Editing a nanobody against an Aspergillus BTB domain protein

An arginine on one of the target's helices met all three binding loops of the starting nanobody, with a nonpolar patch and several charged residues nearby. The target was a BTB domain-containing protein from Aspergillus, possibly a single domain of it. Every structure and outcome here was computed, with nothing measured at the bench.

Target sequence: MLDYLYRGDYDEHELATEAQRYQDQGPALPKYANAMMHVTANKYAIRGLKDLTEKRLVSNLIHEWNDTNFIQLIQYVYGPRTPANSTLQTIVAQFAARHVSTLREFQSFHEVLKRFPDFMYVFSSEMMERVIQLEKEAL

Starting nanobody: QVQLVESGGGLVQPRGSLRLSCAASGFTISYNIVSWYRQAPGKEREMVSTILPKDIYKNYSDSVKGRFTISRDNAKNTVYLHMNSLKPEDTAVYYCNADTPGGNPWGQGTQVTVSS

Folding the sequences together gives this model.
């Protein structure tokens, strides 16, 4: 956050490394750092930083997809540090639905479904929409 | 089977407006991530705008933010890029791309030329 306030930008990898030194959980990754900065931006009402983090997160999810990194992101976005009903939670659930065919092969994904009932609910809603889409396309 | 067709490009004066269309066939576009990209001569293809399923989120590159608007018309199975305040720098071939269960189709592109 201080880098943004001073320079109007931040380094995703540098911030991810710094966040890892203060975390008692999993490795720091660029998309995880973007989610952390988004939570911070919301807390301090920094709209420009919030918009930047959302843009970078979506770009990472579209262009740099990795299942195990994404599963860690779910745990942060639906964890206690992230405000409920955030735009991040919906984005993450939609991407989970898009990648369910590979995510379902990871035991860690199944554990996330059990441990995070709010994620399970939003993810299930998104999956139902995709089933409706497939049924309409089959007609 | 699954196809996207871009249209609506053309020659326009600076500060003019255009509406590009990305028409889908073989699937229902409302449930897809759809992105517009552009490629100017001699440059890399770059993202312009993205719309997420159910329009929950839209984003724009810095160069077009405030001037371009992405939207979706479910009745016509089409995503639009509304381009306003056009600049010569916006001259490019514009492509749309969608994330379908069967793949990620690209359209063939539509040329936009902004000249003074």
């Amino acid at each position: 956050m201080l880098d943004y306030l001073y320079r109007g930008d931040y380094d995703e990898h540098e911030l991810a490394t710094e966040a890892q030194r203060y975390q008692d959980q999993g490795p720091a990754l660029p998309k995880y750092a973007n989610a952390m900065m988004h939570v911070t931006a919301n807390k301090y009402a920094i709209r420009g930083l919030k918009d930047l983090t959302e843009k970078r997160l979506v770009s990472n999810l579209i262009h740099e997809w990795n299942d195990t990194n994404f599963i860690q992101l779910i745990q942060y976005v639906y964890g206690p540090r992230t405000p409920a009903n955030s735009t991040l939670q919906t984005i993450v659930a939609q991407f989970a639905a898009r990648h369910v065919s590979t995510l379902r092969e990871f035991q860690s994904f199944h554990e996330v479904l059990k441990r995070f009932p709010d994620f399970m609910y939003v993810f299930s809603s998104e999956m139902m929409e995709r089933v409706i889409q497939l049924e309409k396309e089959a007609l | 089977q699954v196809q996207l067709v871009e249209s609506g490009g053309g020659l326009v004066q600076p500060r003019g407006s255009l509406r590009l269309s990305c028409a889908a066939s073989g699937f229902t576009i409302s449930y897809n991530i759809v992105s517009w990209y552009r490629q100017a001569p001699g440059k890399e293809r770059e993202m312009v705008s993205t719309i997420l399923p159910k329009d929950i989120y839209k984003n724009y590159s810095d160069s077009v933010k405030g001037r371009f608007t992405i939207s979706r018309d479910n009745a016509k199975n089409t995503v639009y890029l509304h381009m306003n305040s056009l600049k010569p720098e916006d001259t490019a071939v514009y492509y749309c791309n969608a994330d379908t269960p069967g793949g990620n189709p690209w359209g063939q592109g539509t040329q936009v030329t902004v000249s003074s």

Numbering ran sequentially along each chain, not by an antibody scheme, which made that arginine target R98. Each step edited the best binder so far, called the template.

Step 1. The F27Y+N32Y+Y57T mutant was predicted to bind far less avidly than the template. Originally, F27 and N32 in CDR1 met target E137 and Q133, while Y57 in CDR2 lay against target E54, V58 and I91. The mutant could not be placed reliably. Threonine may have been too short to cover that patch, though the edits were not tested separately.

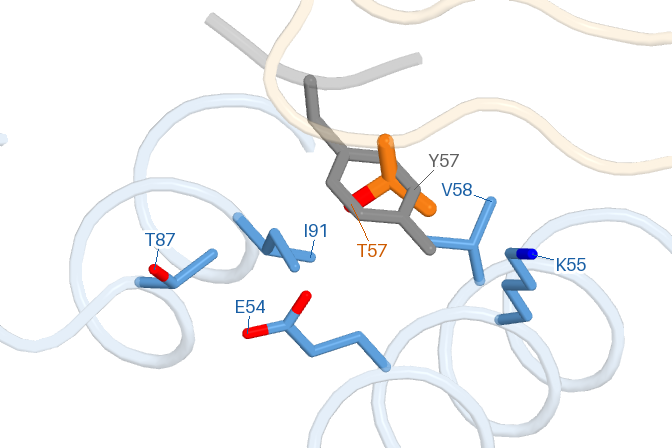
Y57T near target E54, K55, V58 and I91, with the old side chain gray, the new one orange and target residues blue. The close-ups each come from a single predicted structure, whose polar contacts are dashed; some don't hold up in repeat predictions, and the text doesn't count them.

Step 2. The computed binding call for T28K+P53D was a large loss. The backbone of T28 in CDR1 had hydrogen-bonded to target Q133 and E137, and P53 in CDR2 had rested on target Q94 and R98. No dependable pose emerged. Losing the rigid proline may have loosened CDR2.

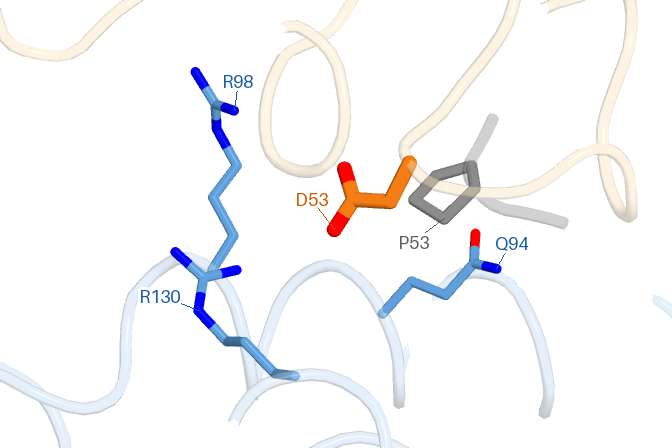
P53D beside target Q94, R98 and R130.

Step 3. The binder was changed by T28L+Y57E, and severe impairment of binding was predicted. The new contacts were uncertain. Glutamate at 57 would have replaced an aromatic ring with a negative charge near target E54, a plausible source of repulsion.

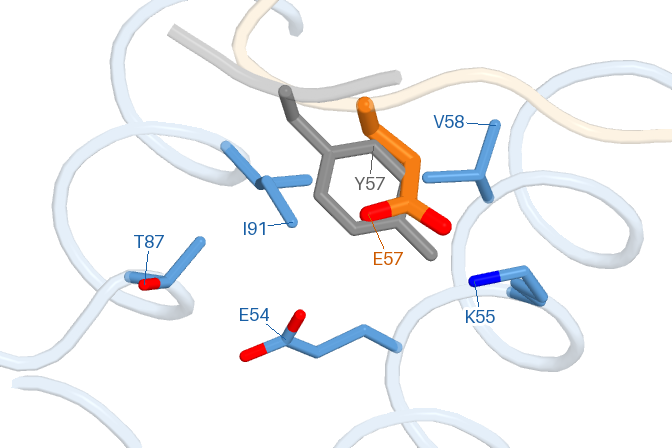
Y57E among target E54, K55, V58 and I91.

Step 4. The F27W+N32K mutant was expected to bind about as well as the template, which was kept. W27 only grazed target E137, and K32 gave up the hydrogen bond to target Q133 while bringing positive charge near target R130. A new hydrogen bond from binder T28 to target E137 may have compensated.

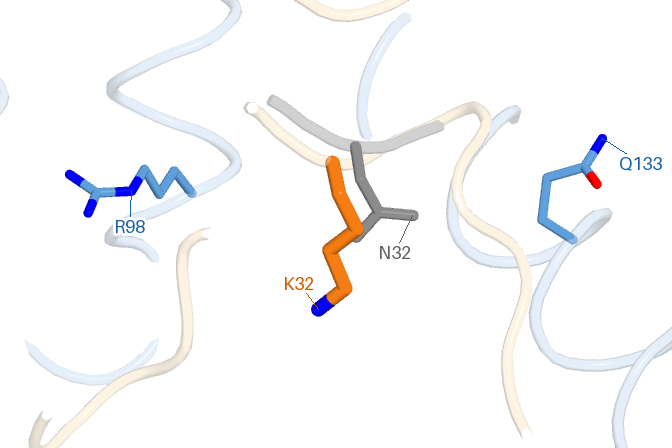
N32K with target R98 and Q133.

Step 5. The modelled binding call for T28Q+D99F was essentially no change, so neither edit was retained. Q28 kept the backbone bond to target E137. In CDR3, F99 traded a salt bridge with target R98 for packing against target R98 and H99, suggesting that the bridge was replaceable.

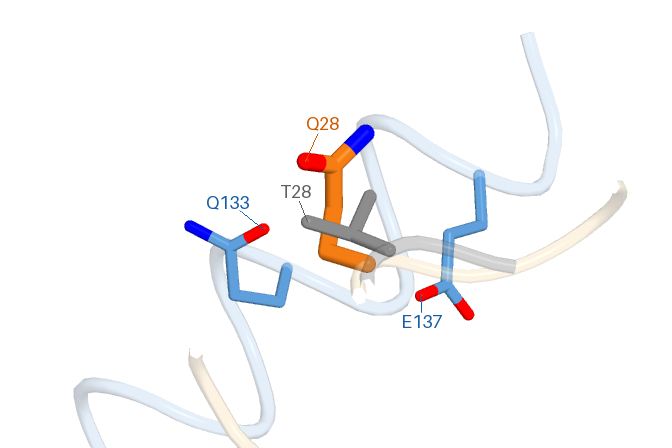
T28Q next to target Q133 and E137.

Step 6. After P53K+N59V, what followed for predicted binding was a steep decline. N59 in CDR2 had only skimmed target K55 and V58, whereas P53 had sat against target Q94 and R98. Lysine near that arginine may have been unfavorable, but there was no trustworthy pose to check.

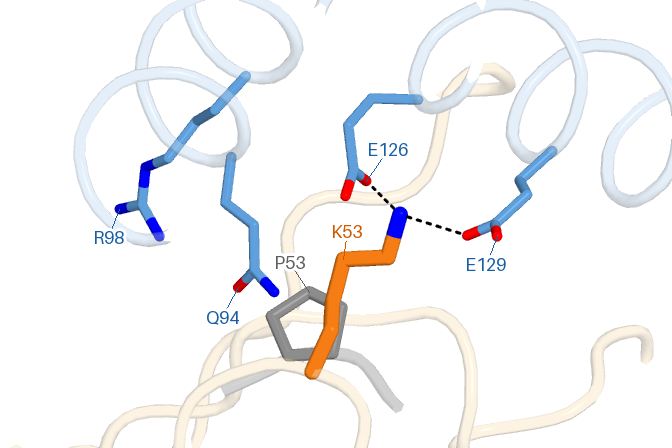
P53K near target Q94, R98, E126 and E129.

Step 7. The D99M+T100R mutant was predicted to bind more avidly, and it became the template. M99 left the salt bridge with target R98 and settled against target F95, a natural partner for a flexible nonpolar chain. R100 just reached target E137, where threonine had made no lasting contact. Binder M47 also gained target I62 and H63, although binder N32 and P53 lost hydrogen bonds. Better nonpolar packing may have outweighed those losses.

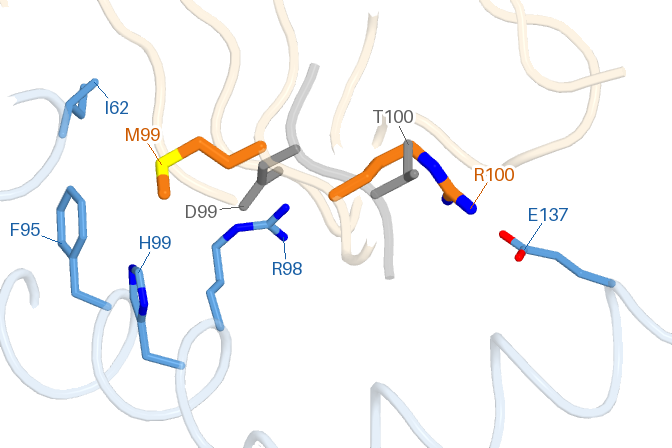
D99M+T100R with target I62, F95, R98, H99 and E137.

Step 8. For I33R+Y57H+R100G, the computed binding call was a heavy loss. I33 in CDR1 had leaned on target F95 and R98, Y57 had covered target E54, V58 and T87, and R100 had made little contact. The mutant's placement was unresolved. Arginine at 33 would probably have suited neither the target's aromatic ring nor its arginine.

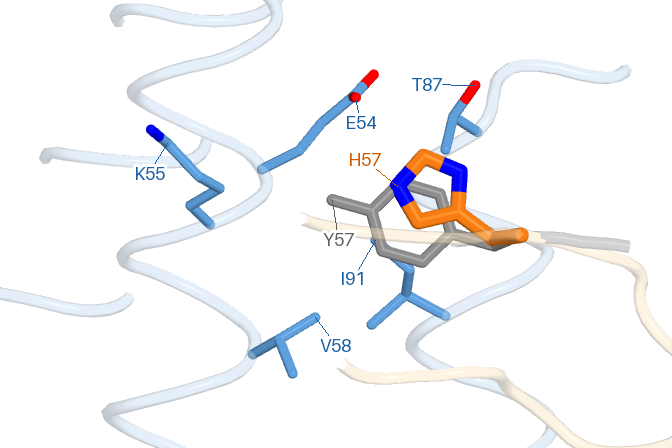
Y57H, laid onto the earlier design's pose, near target E54, V58, T87 and I91.

Step 9. The binder was changed by Y31F+P101E, and enhanced binding was predicted, so both edits were carried forward. In CDR1, F31 kept tyrosine's contact with target Q133, reached target E129 and made a backbone bond to target R98. In CDR3, P101 had hardly met target R130. E101 now lay along target R98 and H99, hydrogen-bonding to the backbone of target H99, V100 and S101 and to that serine's side chain. Backbone amides and hydroxyls are good donors to a carboxylate, which likely contributed.

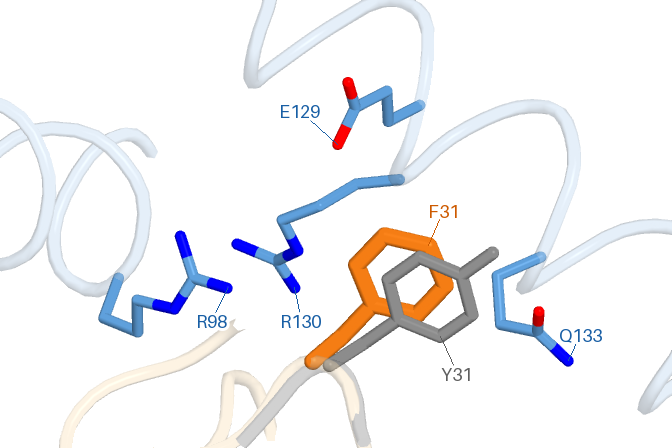
Y31F beside target R98, E129, R130 and Q133.

Step 10. The I33M+E101K mutant was expected to bind far more weakly than the template. M33 added target I62 and R98 to its contact with target F95, but K101 lost the glutamate's hydrogen bonds, and binder Y37 lost its bond to target H63. Lysine's ammonium group cannot accept hydrogen bonds and may also have been repelled by target R98.

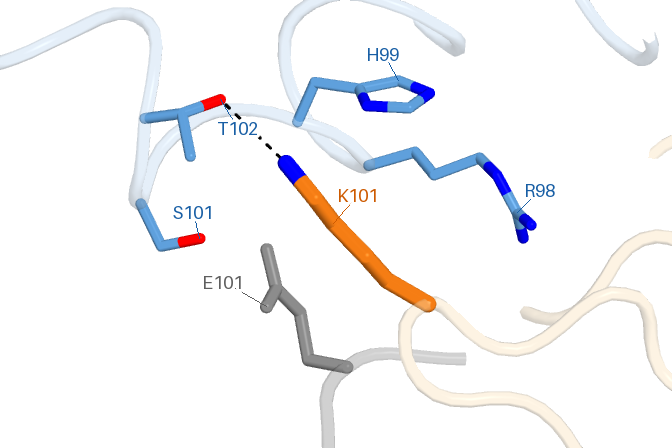
E101K near target R98, H99 and S101, with the old binder laid onto the new pose.

Step 11. The modelled binding call for F31L+I33V was a loss. L31 held on to target Q133 but lost target E129 and the backbone bond to target R98. V33 still touched target F95 and added target I62. The smaller side chains may have seated CDR1 less well.

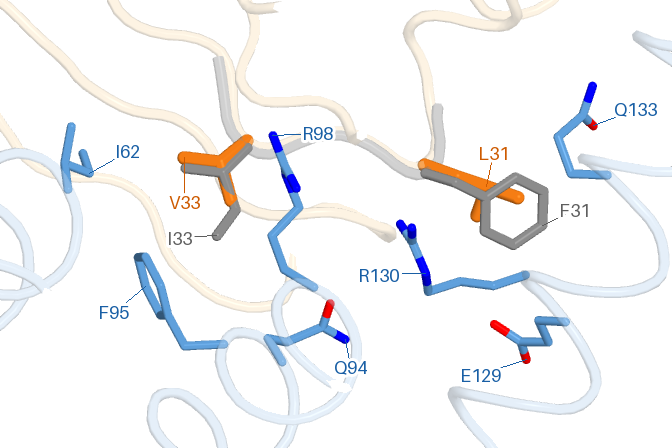
F31L+I33V among target I62, F95, R98, E129 and Q133.

Step 12. With I33F+E101H, predicted binding was sharply impaired. F33 spread across target Q94, F95 and R98, but H101 only brushed the target and made none of the glutamate's hydrogen bonds. Again, broader packing at binder position 33 apparently could not make up for the missing carboxylate.

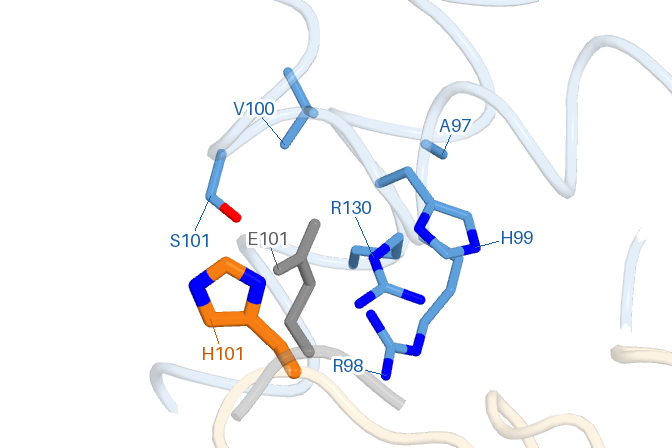
E101H facing target R98, H99, V100, S101 and R130.

Step 13. The N32A+K54R+E101D mutant was predicted to bind more avidly and took over as the template. D101 kept hydrogen bonds to target V100 and S101, lost the one to target H99, and bonded through its own backbone to target R130. R54 in CDR2 retained the salt bridge to target E126 but not E129. A32 made no lasting contact, where asparagine had grazed target R98, and neighboring F31 shifted from target E129 and Q133 onto A97, R98 and R130. The shorter side chains may have allowed a closer fit, but no edit could be credited alone.

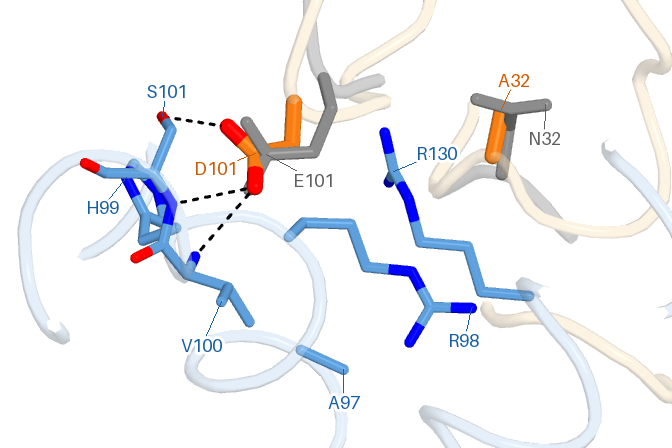
E101D+N32A with target A97, R98, V100, S101 and R130.

Step 14. For F31W+M99W, the computed binding call was a loss. W31 kept phenylalanine's contacts and extended to target E126 and Q133. W99 lay against target R98 and H99, giving up methionine's hold on target I62 and F95. Leaving that nonpolar patch may have cost more than the wider contact at 31 returned.

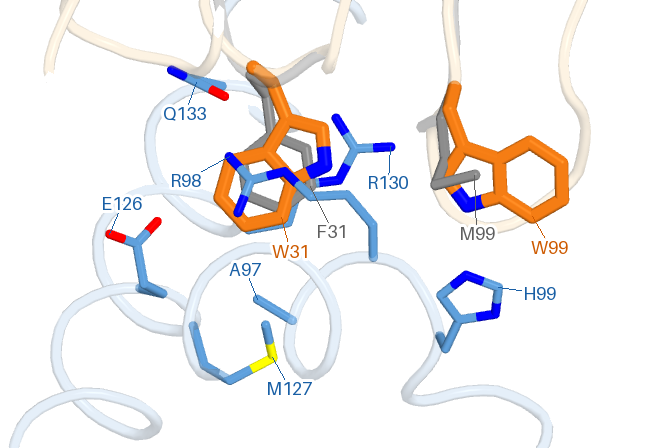
F31W+M99W among target A97, R98, H99, E126, R130 and Q133.

Step 15. The binder was changed by T28S+N59F, and impaired binding was predicted. S28 hydrogen-bonded to target Q133 but lost threonine's packing and its side-chain bond to target E137. F59 spread from target K55 onto E54 and V58, while binder T50 and L52 lost target V58 and I91. The new ring may have displaced its neighbors.

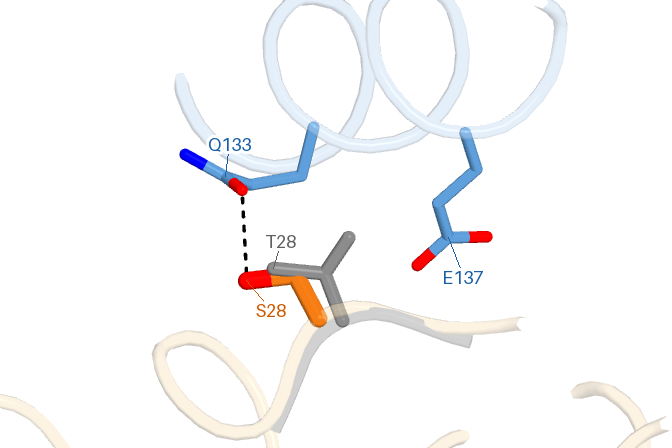
T28S beside target Q133 and E137.

Step 16. The S35D+D101Y mutant was expected to bind far less avidly than the template. S35 in CDR1 had scarcely reached target I62, and D35 found no stable partner. Y101 rested on target R130 without aspartate's hydrogen bonds, and binder F31 came away from target A97 and R98. This fitted a preference for an acid at 101, though D35 may also have hurt.

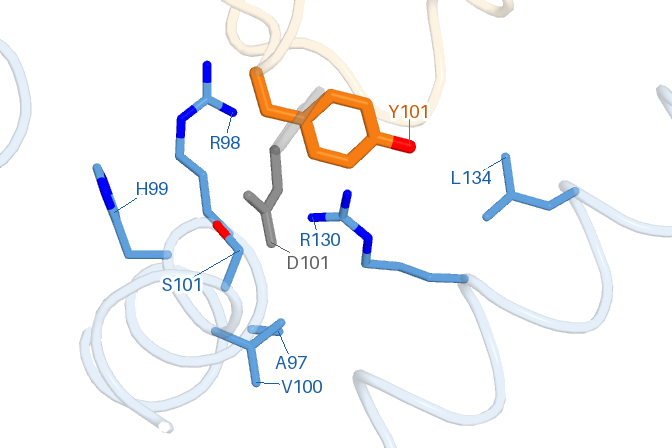
D101Y near target R98, V100, S101, R130 and L134.

The best design came from step 13. It carried Y31F+N32A+K54R+D99M+T100R+P101D relative to the start and was predicted to bind far better, with a confidently modelled interface.

Final nanobody: QVQLVESGGGLVQPRGSLRLSCAASGFTISFAIVSWYRQAPGKEREMVSTILPRDIYKNYSDSVKGRFTISRDNAKNTVYLHMNSLKPEDTAVYYCNAMRDGGNPWGQGTQVTVSS

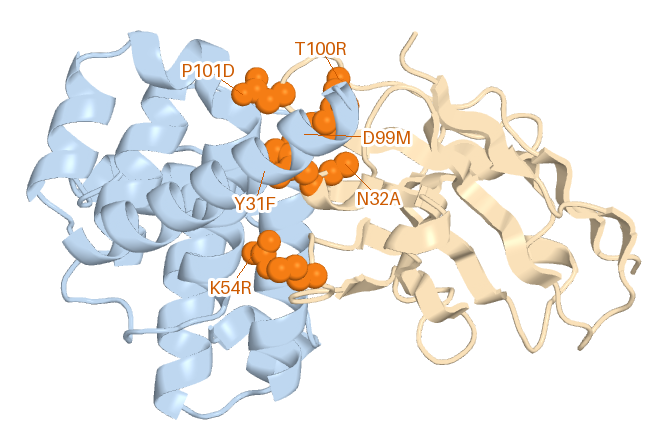
The whole final complex, with the target pale blue, the binder pale orange and side chains that differ from the start as orange spheres.

The predictions favored a binder that surrounded target R98. They preferred aspartate or glutamate at binder 101, accepting hydrogen bonds from target V100 and S101. Around it they favored nonpolar side chains: phenylalanine at 31 against target A97, R98 and R130, isoleucine at 33 on target F95, and methionine at 99 reaching target I62 and F95. The favored binder also kept T28 at target E137, P53 against target R98, a positive residue at 54 for target E126, and Y57 across the patch around target V58.

Because edits always came in groups, the things to avoid remained inferences. The largest predicted losses accompanied replacing the acid at binder 101 with lysine, histidine or tyrosine, putting charge at 33 or 53, or removing Y57. Extra bulk often added local contacts without improving predicted binding.